User: The target is a DUF1488 family protein from Bordetella.

Target sequence: MFDETARFSPNPKGVAFAFDDRGGDPCVGWVSVDALAELMGKDLSQSEALAAYEKHFCRIHAIVERKISVSQGSRVFVEDLFGA

Starting antibody Fv: VH: EVQLQESGPSLVKPSQTLSLTCSVTGDSVTKHAWSWIRKFPGNKLEYMGYIARDGSTGYHPSLKSRISITRDTSKNQHYLQLSSVTTEDTATYYCANPDLEYWGEGTLVTVSA VL: DIVLTQSPATLSVTPGDSVSLSCRASQSVAGLLHWYQQKSHESPRLLIKYATDLVSGIPSRFSGSGSGTDFTLSINSVETEDFGMYFCQQALFSPLTFGGGTKLEIK

Backbone model:
Amino acid sequence: MFDETARFSPNPKGVAFAFDDRGGDPCVGWVSVDALAELMGKDLSQSEALAAYEKHFCRIHAIVERKISVSQGSRVFVEDLFGA
Amino acid sequence: EVQLQESGPSLVKPSQTLSLTCSVTGDSVTKHAWSWIRKFPGNKLEYMGYIARDGSTGYHPSLKSRISITRDTSKNQHYLQLSSVTTEDTATYYCANPDLEYWGEGTLVTVSA
Amino acid sequence: DIVLTQSPATLSVTPGDSVSLSCRASQSVAGLLHWYQQKSHESPRLLIKYATDLVSGIPSRFSGSGSGTDFTLSINSVETEDFGMYFCQQALFSPLTFGGGTKLEIK
């Protein structure tokens, strides 16, 4: 389930959200607008960034869980979307 | 419709730099990340790296010291350079769009003395 | 790196047979697993994304299942145009990795 209360967070621009991980433990995360724009293939307004998070939340949440599990924080950037 | 086409020399000598061009039609090279993938003899696929919309790049760790991906917005192209090649770099090279849904036709590059 | 192990390496079938191809990941990739077909002298073609989502234009005889570490591509009633290589690819961990492939060939 995506976070229906996710919010735009300025400086740096991103979407902040919360969810429960696979073990039921609460997680907080953030995904940059640039990463969401890569997923959508265009520059995004604030409302479009929220919609992009809602559209791609499964991928974004999985990346957050992966990064937490290896102690790399809970923020998702462009490089986290690609395989290099 | 997005179309991708690789071009460049089919034969490169060891120790030289392999240079390939991906020509993009149907979309702007600056609106997406673009990736390079190669397929070795024996059907092994390797993701090589990307250039993102903002111009930042990311590379496979084993290639990081010898790979460069760049783009030219005026020509709507992106480029792969791989330096210090050996015969183990012989492969078919592909460019692809962000989700690896559209791939170019591929170009075989043979590294041989 | 995440290793994707595809089995069997080669699968020989008669058109009309139904088949399943396996992809096993060395650790969970959640649902971020994609399937590609590559016929001789062609580029890879995306069939299934996110383990289960059939790509537009791909015949409904293709389906995907699984999550975590164990994934299956199924072809119901193989047709002659289906022969070729099939690869799985994970999209959760850097570097992105592909399976070694399953060759689907005519018996």

Reply: All structures and binding effects here are predicted from modelled interfaces, not measured.

User: The first round makes L:S94A and L:L96I in CDR-L3 (numbering is sequential per chain: H: heavy, L: light, target unprefixed). The serine hydrogen-bonds to the F82 backbone, and the leucine rests on G83, sharing a backbone hydrogen bond. What happens?

Reply: The pair is predicted to be tolerated, with no real change, so the starting design remains the parent sequence. L:A94 trades the hydrogen bond for contact with A84, while L:I96 keeps both G83 interactions.

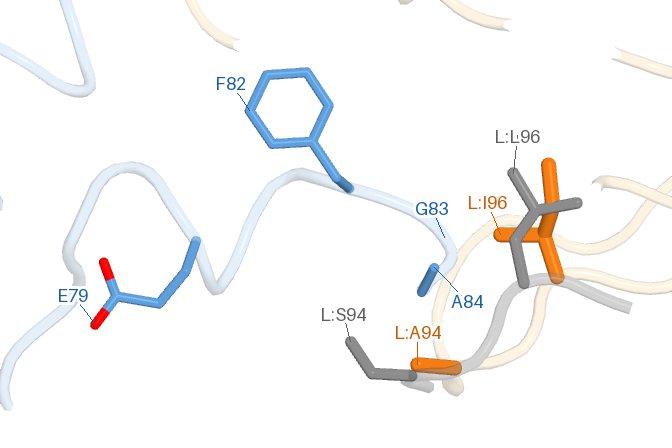
L:S94A and L:L96I near F82, G83 and A84, with old side chains gray, new ones orange and target residues blue. In every panel, a dashed line is a polar contact in that particular model; the text goes by what most predictions agree on, which may be fewer bonds.

User: Next come H:A52V, H:P98L, L:Y50G and L:S94A. H:A52 in CDR-H2 only grazes E38 and V78, as H:P98 in CDR-H3 does F82 and L:Y50 in CDR-L2 does R59. L:S94 bonds to the F82 backbone.

Reply: This is a better predicted binder and becomes the parent sequence. H:V52 and H:L98 both pack against E38 and F82, and the valine also against V78. L:A94 meets G83 and bonds to its backbone, while L:G50 makes no lasting contact. Fuller hydrophobic packing around F82 probably helps, though no replacement can be credited alone.

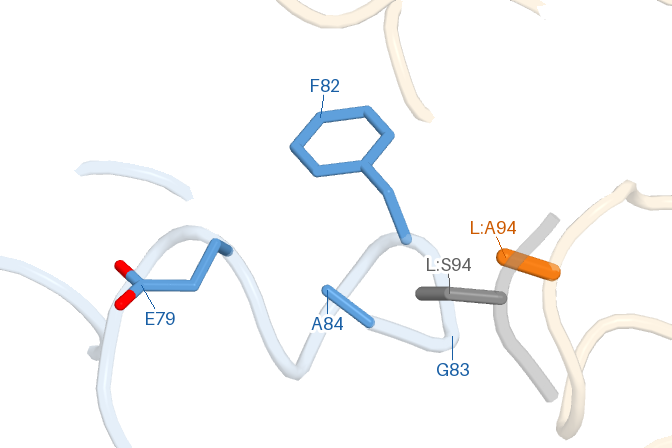
L:S94A beside F82, G83 and A84.

User: What about L:F93V, in CDR-L3, where the phenylalanine lies against R66?

Reply: It is predicted to boost binding and is carried forward. Valine still touches R66, although the L:L92 backbone loses its hydrogen bond to that arginine. A compact side chain may fit more easily here, but the contacts do not explain the gain.

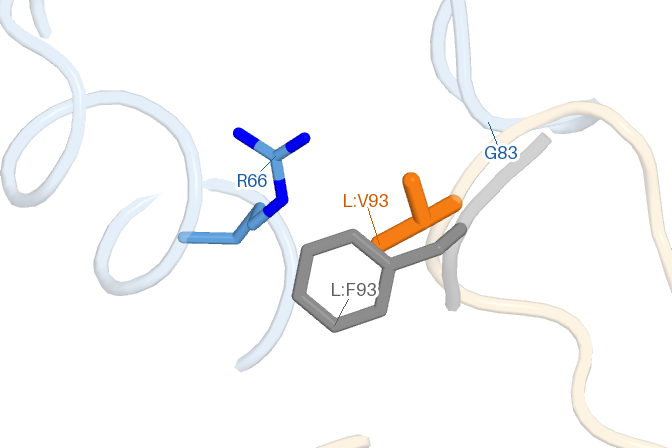
L:F93V with R66 and G83.

User: Now H:V52L, H:D99E, L:L32F and L:L92M. H:V52 touches E38, V78 and F82, and H:D99 forms a salt bridge with R59. L:L32 in CDR-L1 meets R59 and A62, and L:L92 covers A62, I63 and R66.

Reply: Together they are predicted to be severely damaging, and no reliable binding arrangement emerges. Every side chain becomes longer or bulkier, so crowding against the target's helices is plausible even though the chemistry changes little.

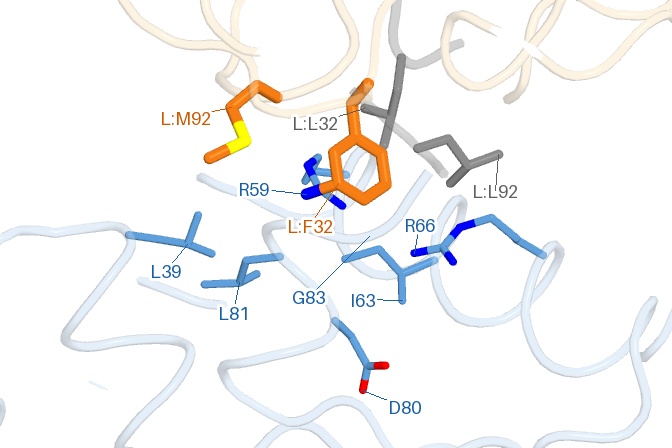
L:L32F and L:L92M near R59, I63 and R66.

User: How does L:V93R fare, replacing the valine that sits against R66?

Reply: It gives a poorer predicted binder. The arginine still packs there and the L:L92 backbone bond to R66 returns, but two positive charges are now close together. Their repulsion is the likely cost.

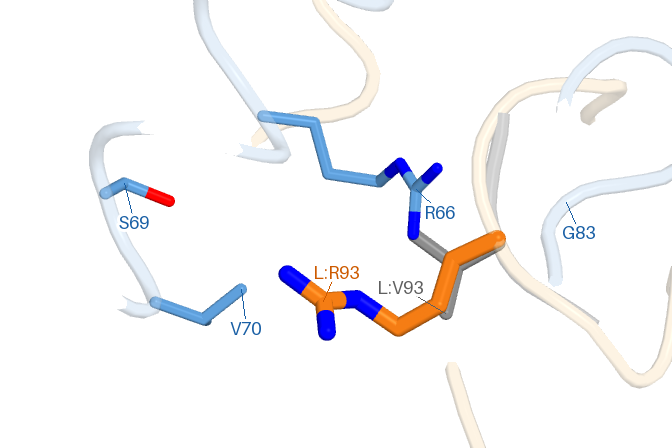
L:V93R near R66, S69 and V70.

User: The next round combines H:V52L, H:D54K, H:L98F and L:V93Y. H:V52 and H:L98 share E38 and F82, H:D54 has no stable partner, and L:V93 touches R66.

Reply: Predicted binding is greatly diminished. H:L52 and L:Y93 keep their positions' contacts, and H:K54 gains a salt bridge with D34. H:F98 holds F82 but leaves E38 for L39, R59 and L81, and H:A33 loses E38 too. The larger side chains may disturb the fit more than a new salt bridge can repay.

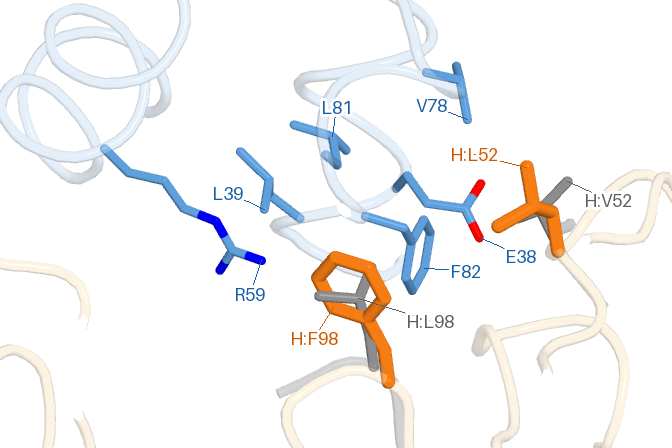
H:L98F and H:V52L around E38, L39, V78 and F82.

User: And H:Y50R, H:L98S, L:A30V and L:L32G? H:Y50 in CDR-H2 leans on F82, H:L98 on E38 and F82, L:A30 on A62, and L:L32 on R59 and A62.

Reply: That is a much poorer predicted binder, which cannot be placed on the target with confidence. Exchanging two leucines for serine and glycine removes hydrophobic surface from both chains, a likely cause that this round does not isolate.

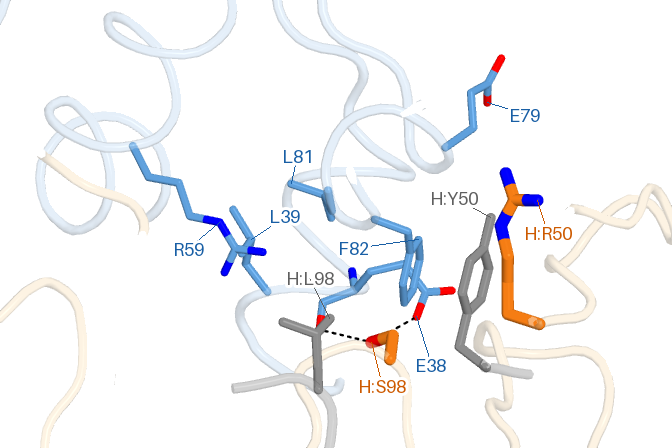
H:L98S and H:Y50R near E38, E79 and F82.

User: What does H:L98V do alone, given the leucine's contacts with E38 and F82?

Reply: It is predicted to be highly damaging, leaving no dependable model of the complex. Valine is hydrophobic too, but it is shorter and branches next to the backbone. The position therefore seems to need leucine's reach and shape.

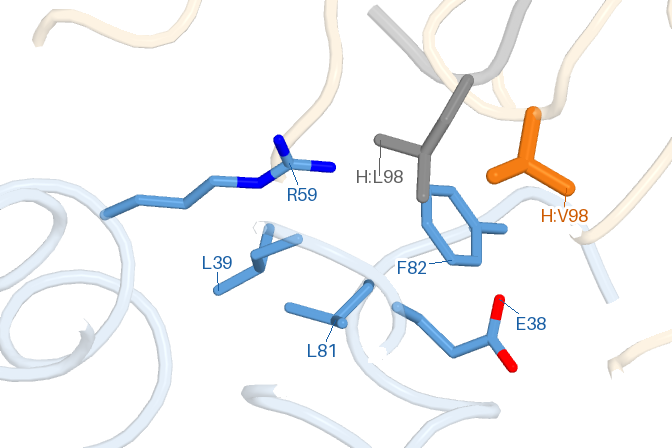
H:L98V with E38, L39 and F82.

User: Consider H:Y50F, H:L98E, L:A91M and L:L96I. H:Y50, H:L98 and L:L96 all touch F82, H:L98 also meets E38, and L:A91 just brushes L81.

Reply: The set is predicted to diminish binding sharply. H:F50, H:E98 and L:M91 contact F82, but L:I96 hardly reaches it. Position H:98 loses E38, and the salt bridge from H:D99 to R59 disappears. A carboxylate is probably unwelcome between an aromatic ring and the acidic E38, though the other replacements may contribute.

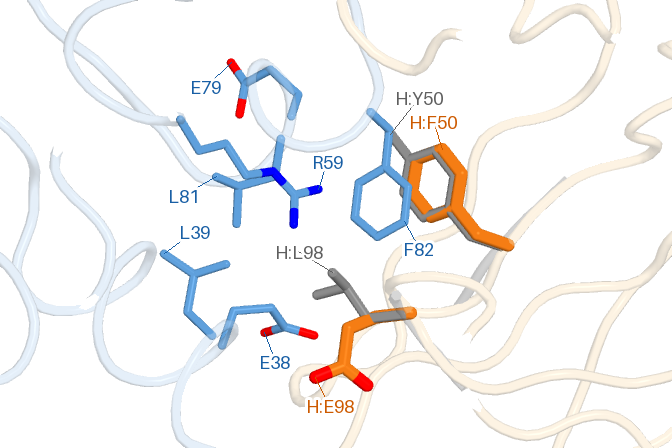
H:L98E and H:Y50F near E38, R59 and F82.

User: H:V52A and L:V93F restore two starting residues. The first valine contacts E38, V78 and F82, and the second R66. What follows?

Reply: The result is a far poorer predicted binder. H:A52 loses F82 and only skims E38 and V78, while L:F93 stays on R66. The drop looks larger than the earlier gain from L:F93V alone, suggesting that the packing of H:V52 matters as well.

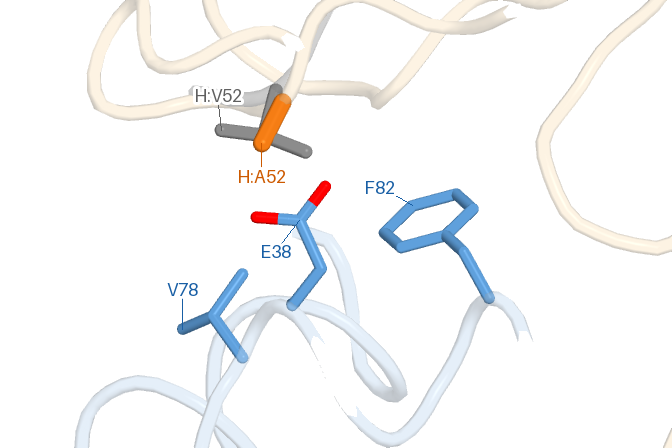
H:V52A facing E38, V78 and F82.

User: What about H:R53K? This CDR-H2 arginine lies along A37, E38 and K42, with a backbone hydrogen bond to E38 and a salt bridge to D43.

Reply: It is predicted to be very damaging, and the binder's placement becomes uncertain. Lysine keeps the charge, so charge alone appears insufficient. Arginine's flat guanidinium group may offer packing and hydrogen-bond geometry that an amine cannot match.

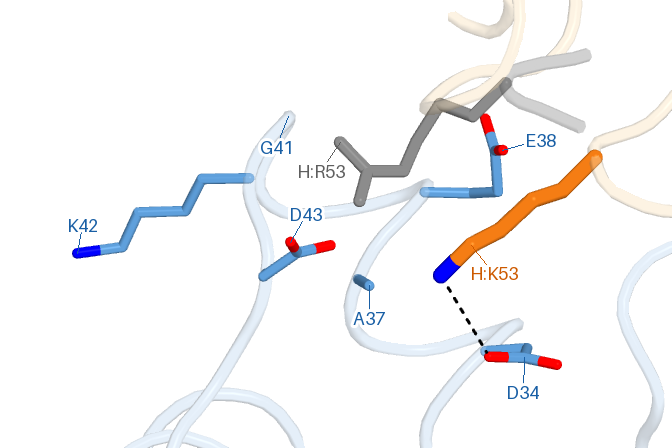
H:R53K among A37, E38, K42 and D43.

User: Next are H:V52K and L:V93N, replacing the valine on E38, V78 and F82 and the valine on R66.

Reply: They are predicted to diminish binding greatly. L:N93 hydrogen-bonds to R66, but H:K52 retains only F82 and forms no salt bridge with E38. A long, charged side chain probably suits this snug site badly, although the two effects cannot be separated.

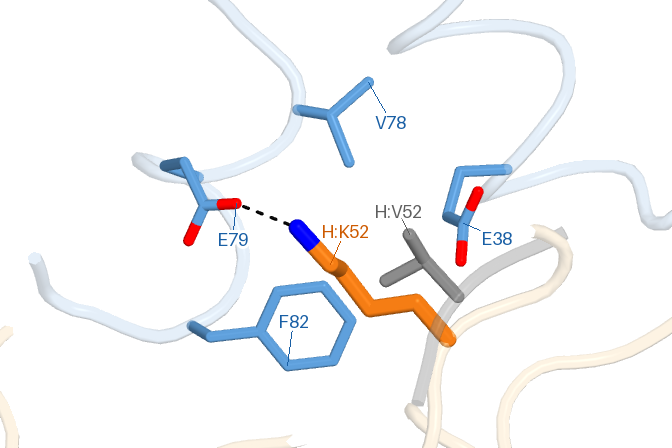
H:V52K near E38, V78 and F82.

User: How about H:K31R, H:R53E, H:L98T and L:L92V? H:K31 in CDR-H1 lightly touches G41 and K42, and H:R53 pairs with D43. H:L98 meets E38 and F82, and L:L92 spans A62, I63 and R66.

Reply: This is a much poorer predicted binder, modelled in a different position on the target. H:E53 pairs with K13, H:T98 bonds to P10 and N11, L:V92 touches V28, and H:R31 has no steady partner. Reversing the charge beside D43 while shortening two leucines probably undermines the original site.

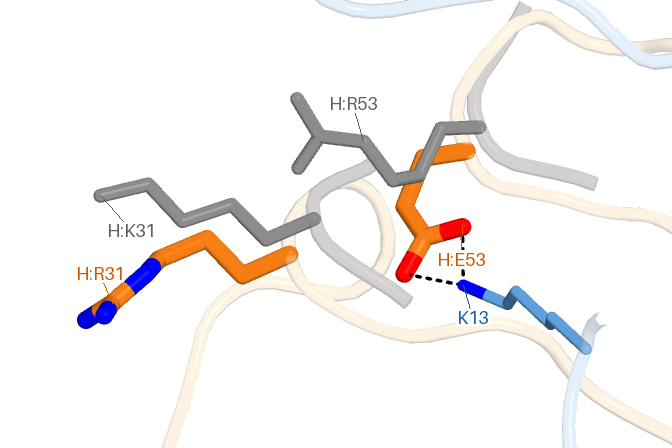
H:R53E and H:K31R with K13, the old binder overlaid on the new pose.

User: Another round makes H:R53S, H:L98M, L:L32W and L:L92Y. The arginine bridges to D43, H:L98 touches E38 and F82, and the light-chain leucines cover R59, A62, I63 and R66.

Reply: The combination is predicted to be strongly damaging, with no trustworthy bound structure. Serine cannot supply the salt bridge, and two large rings may crowd the helix, but the blame cannot be assigned.

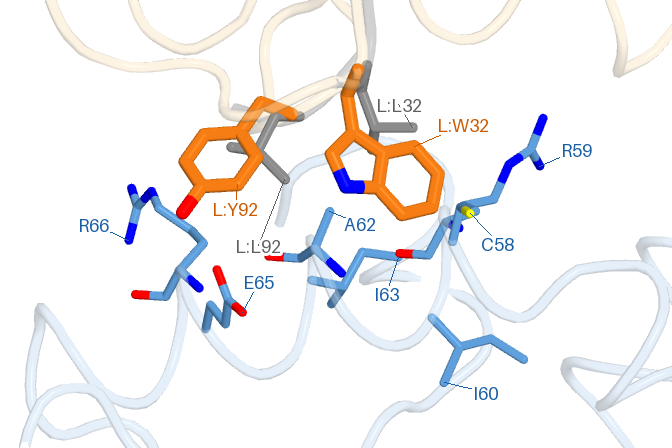
L:L92Y and L:L32W near R59, A62, I63 and R66, overlaid on the parent sequence's pose.

User: What happens with H:Y50R and L:L96I, where both existing residues contact F82?

Reply: The pair is predicted to be advantageous and enters the parent sequence. Both new residues still touch F82, and L:L32 loses A62, so the contacts offer little explanation. Arginine may suit the nearby acidic E79, though no salt bridge is modelled. Neither replacement has appeared alone, so the credit stays with the pair.

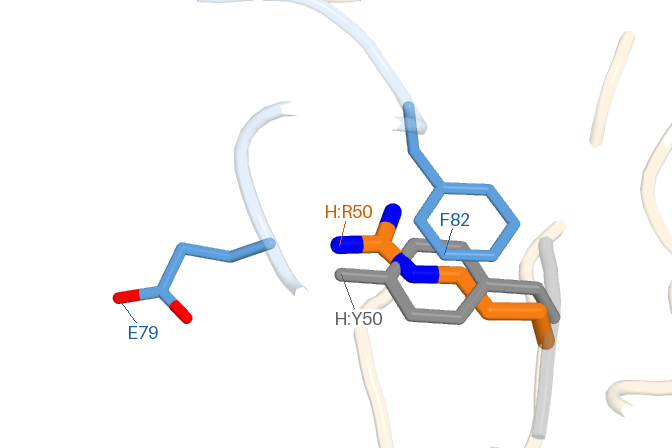
H:Y50R beside E79 and F82.

User: And H:R50I, replacing that arginine on F82?

Reply: Predicted binding is steeply diminished. Isoleucine still touches F82 and L:L32 regains A62, but H:L98 loses its F82 contact. A side chain branched near the backbone may shift the packing around the ring, whereas flexible arginine accommodates it.

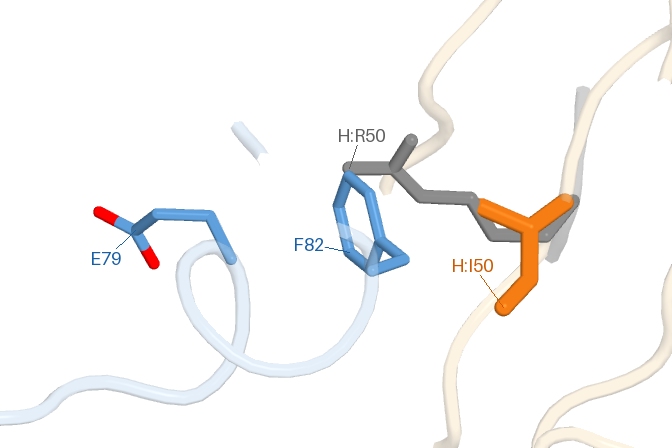
H:R50I beside E79 and F82.

User: What of L:L32Y and L:I96K? The leucine rests on R59 and the isoleucine on F82.

Reply: They make a far poorer predicted binder with no convincing placement. Tyrosine may be too bulky against the helix, or lysine may bring an unpaired charge next to F82, or both.

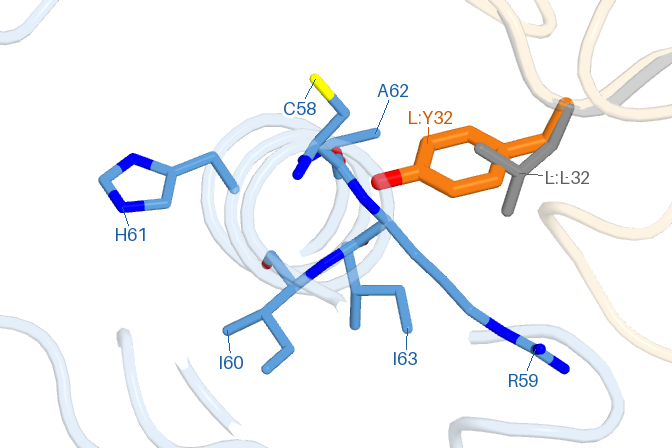
L:L32Y near R59, A62 and I63, overlaid on the parent sequence's pose.

User: Which design comes out best overall?

Reply: It is the one carrying H:Y50R, H:A52V, H:P98L, L:Y50G, L:F93V, L:S94A and L:L96I, a far better predicted binder than the start, with a confidently modelled interface.

Its sequence is: VH: EVQLQESGPSLVKPSQTLSLTCSVTGDSVTKHAWSWIRKFPGNKLEYMGRIVRDGSTGYHPSLKSRISITRDTSKNQHYLQLSSVTTEDTATYYCANLDLEYWGEGTLVTVSA VL: DIVLTQSPATLSVTPGDSVSLSCRASQSVAGLLHWYQQKSHESPRLLIKGATDLVSGIPSRFSGSGSGTDFTLSINSVETEDFGMYFCQQALVAPITFGGGTKLEIK

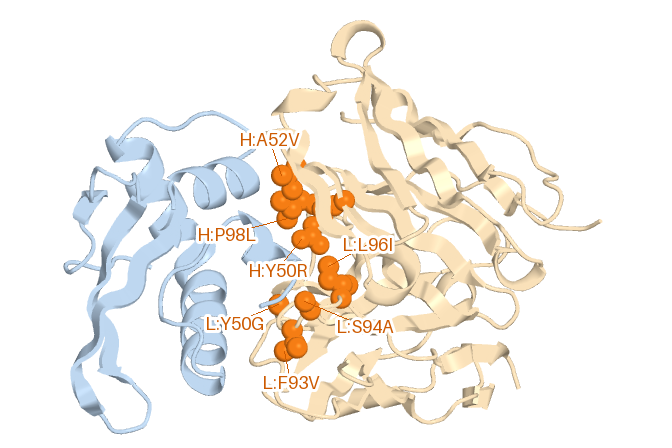
The final complex, with the target pale blue, the binder pale orange and side chains that differ from the start as orange spheres.

User: What does this target want from a binder?

Reply: The predictions favor closely fitted packing around F82, from H:V52, H:L98, H:R50 and L:I96. Single replacements support leucine over valine at H:98 and arginine over isoleucine at H:50. Two salt bridges accompany this cluster: H:R53 with D43, where lysine is no substitute, and H:D99 with R59.

Along the helix from R59 to R66, they favor modest aliphatic side chains: L:L32, L:L92 and L:V93, although the leucines are only ever changed alongside other residues. The CDR-L3 backbone also hydrogen-bonds to the target's terminal G83 and A84.

They disfavor positive charge at L:93, beside R66. With less certainty, because the evidence comes from combined replacements, they also argue against aromatic rings at L:32, L:92 or H:98, charge at H:52, H:98 or L:96, and either shrinking or enlarging H:V52.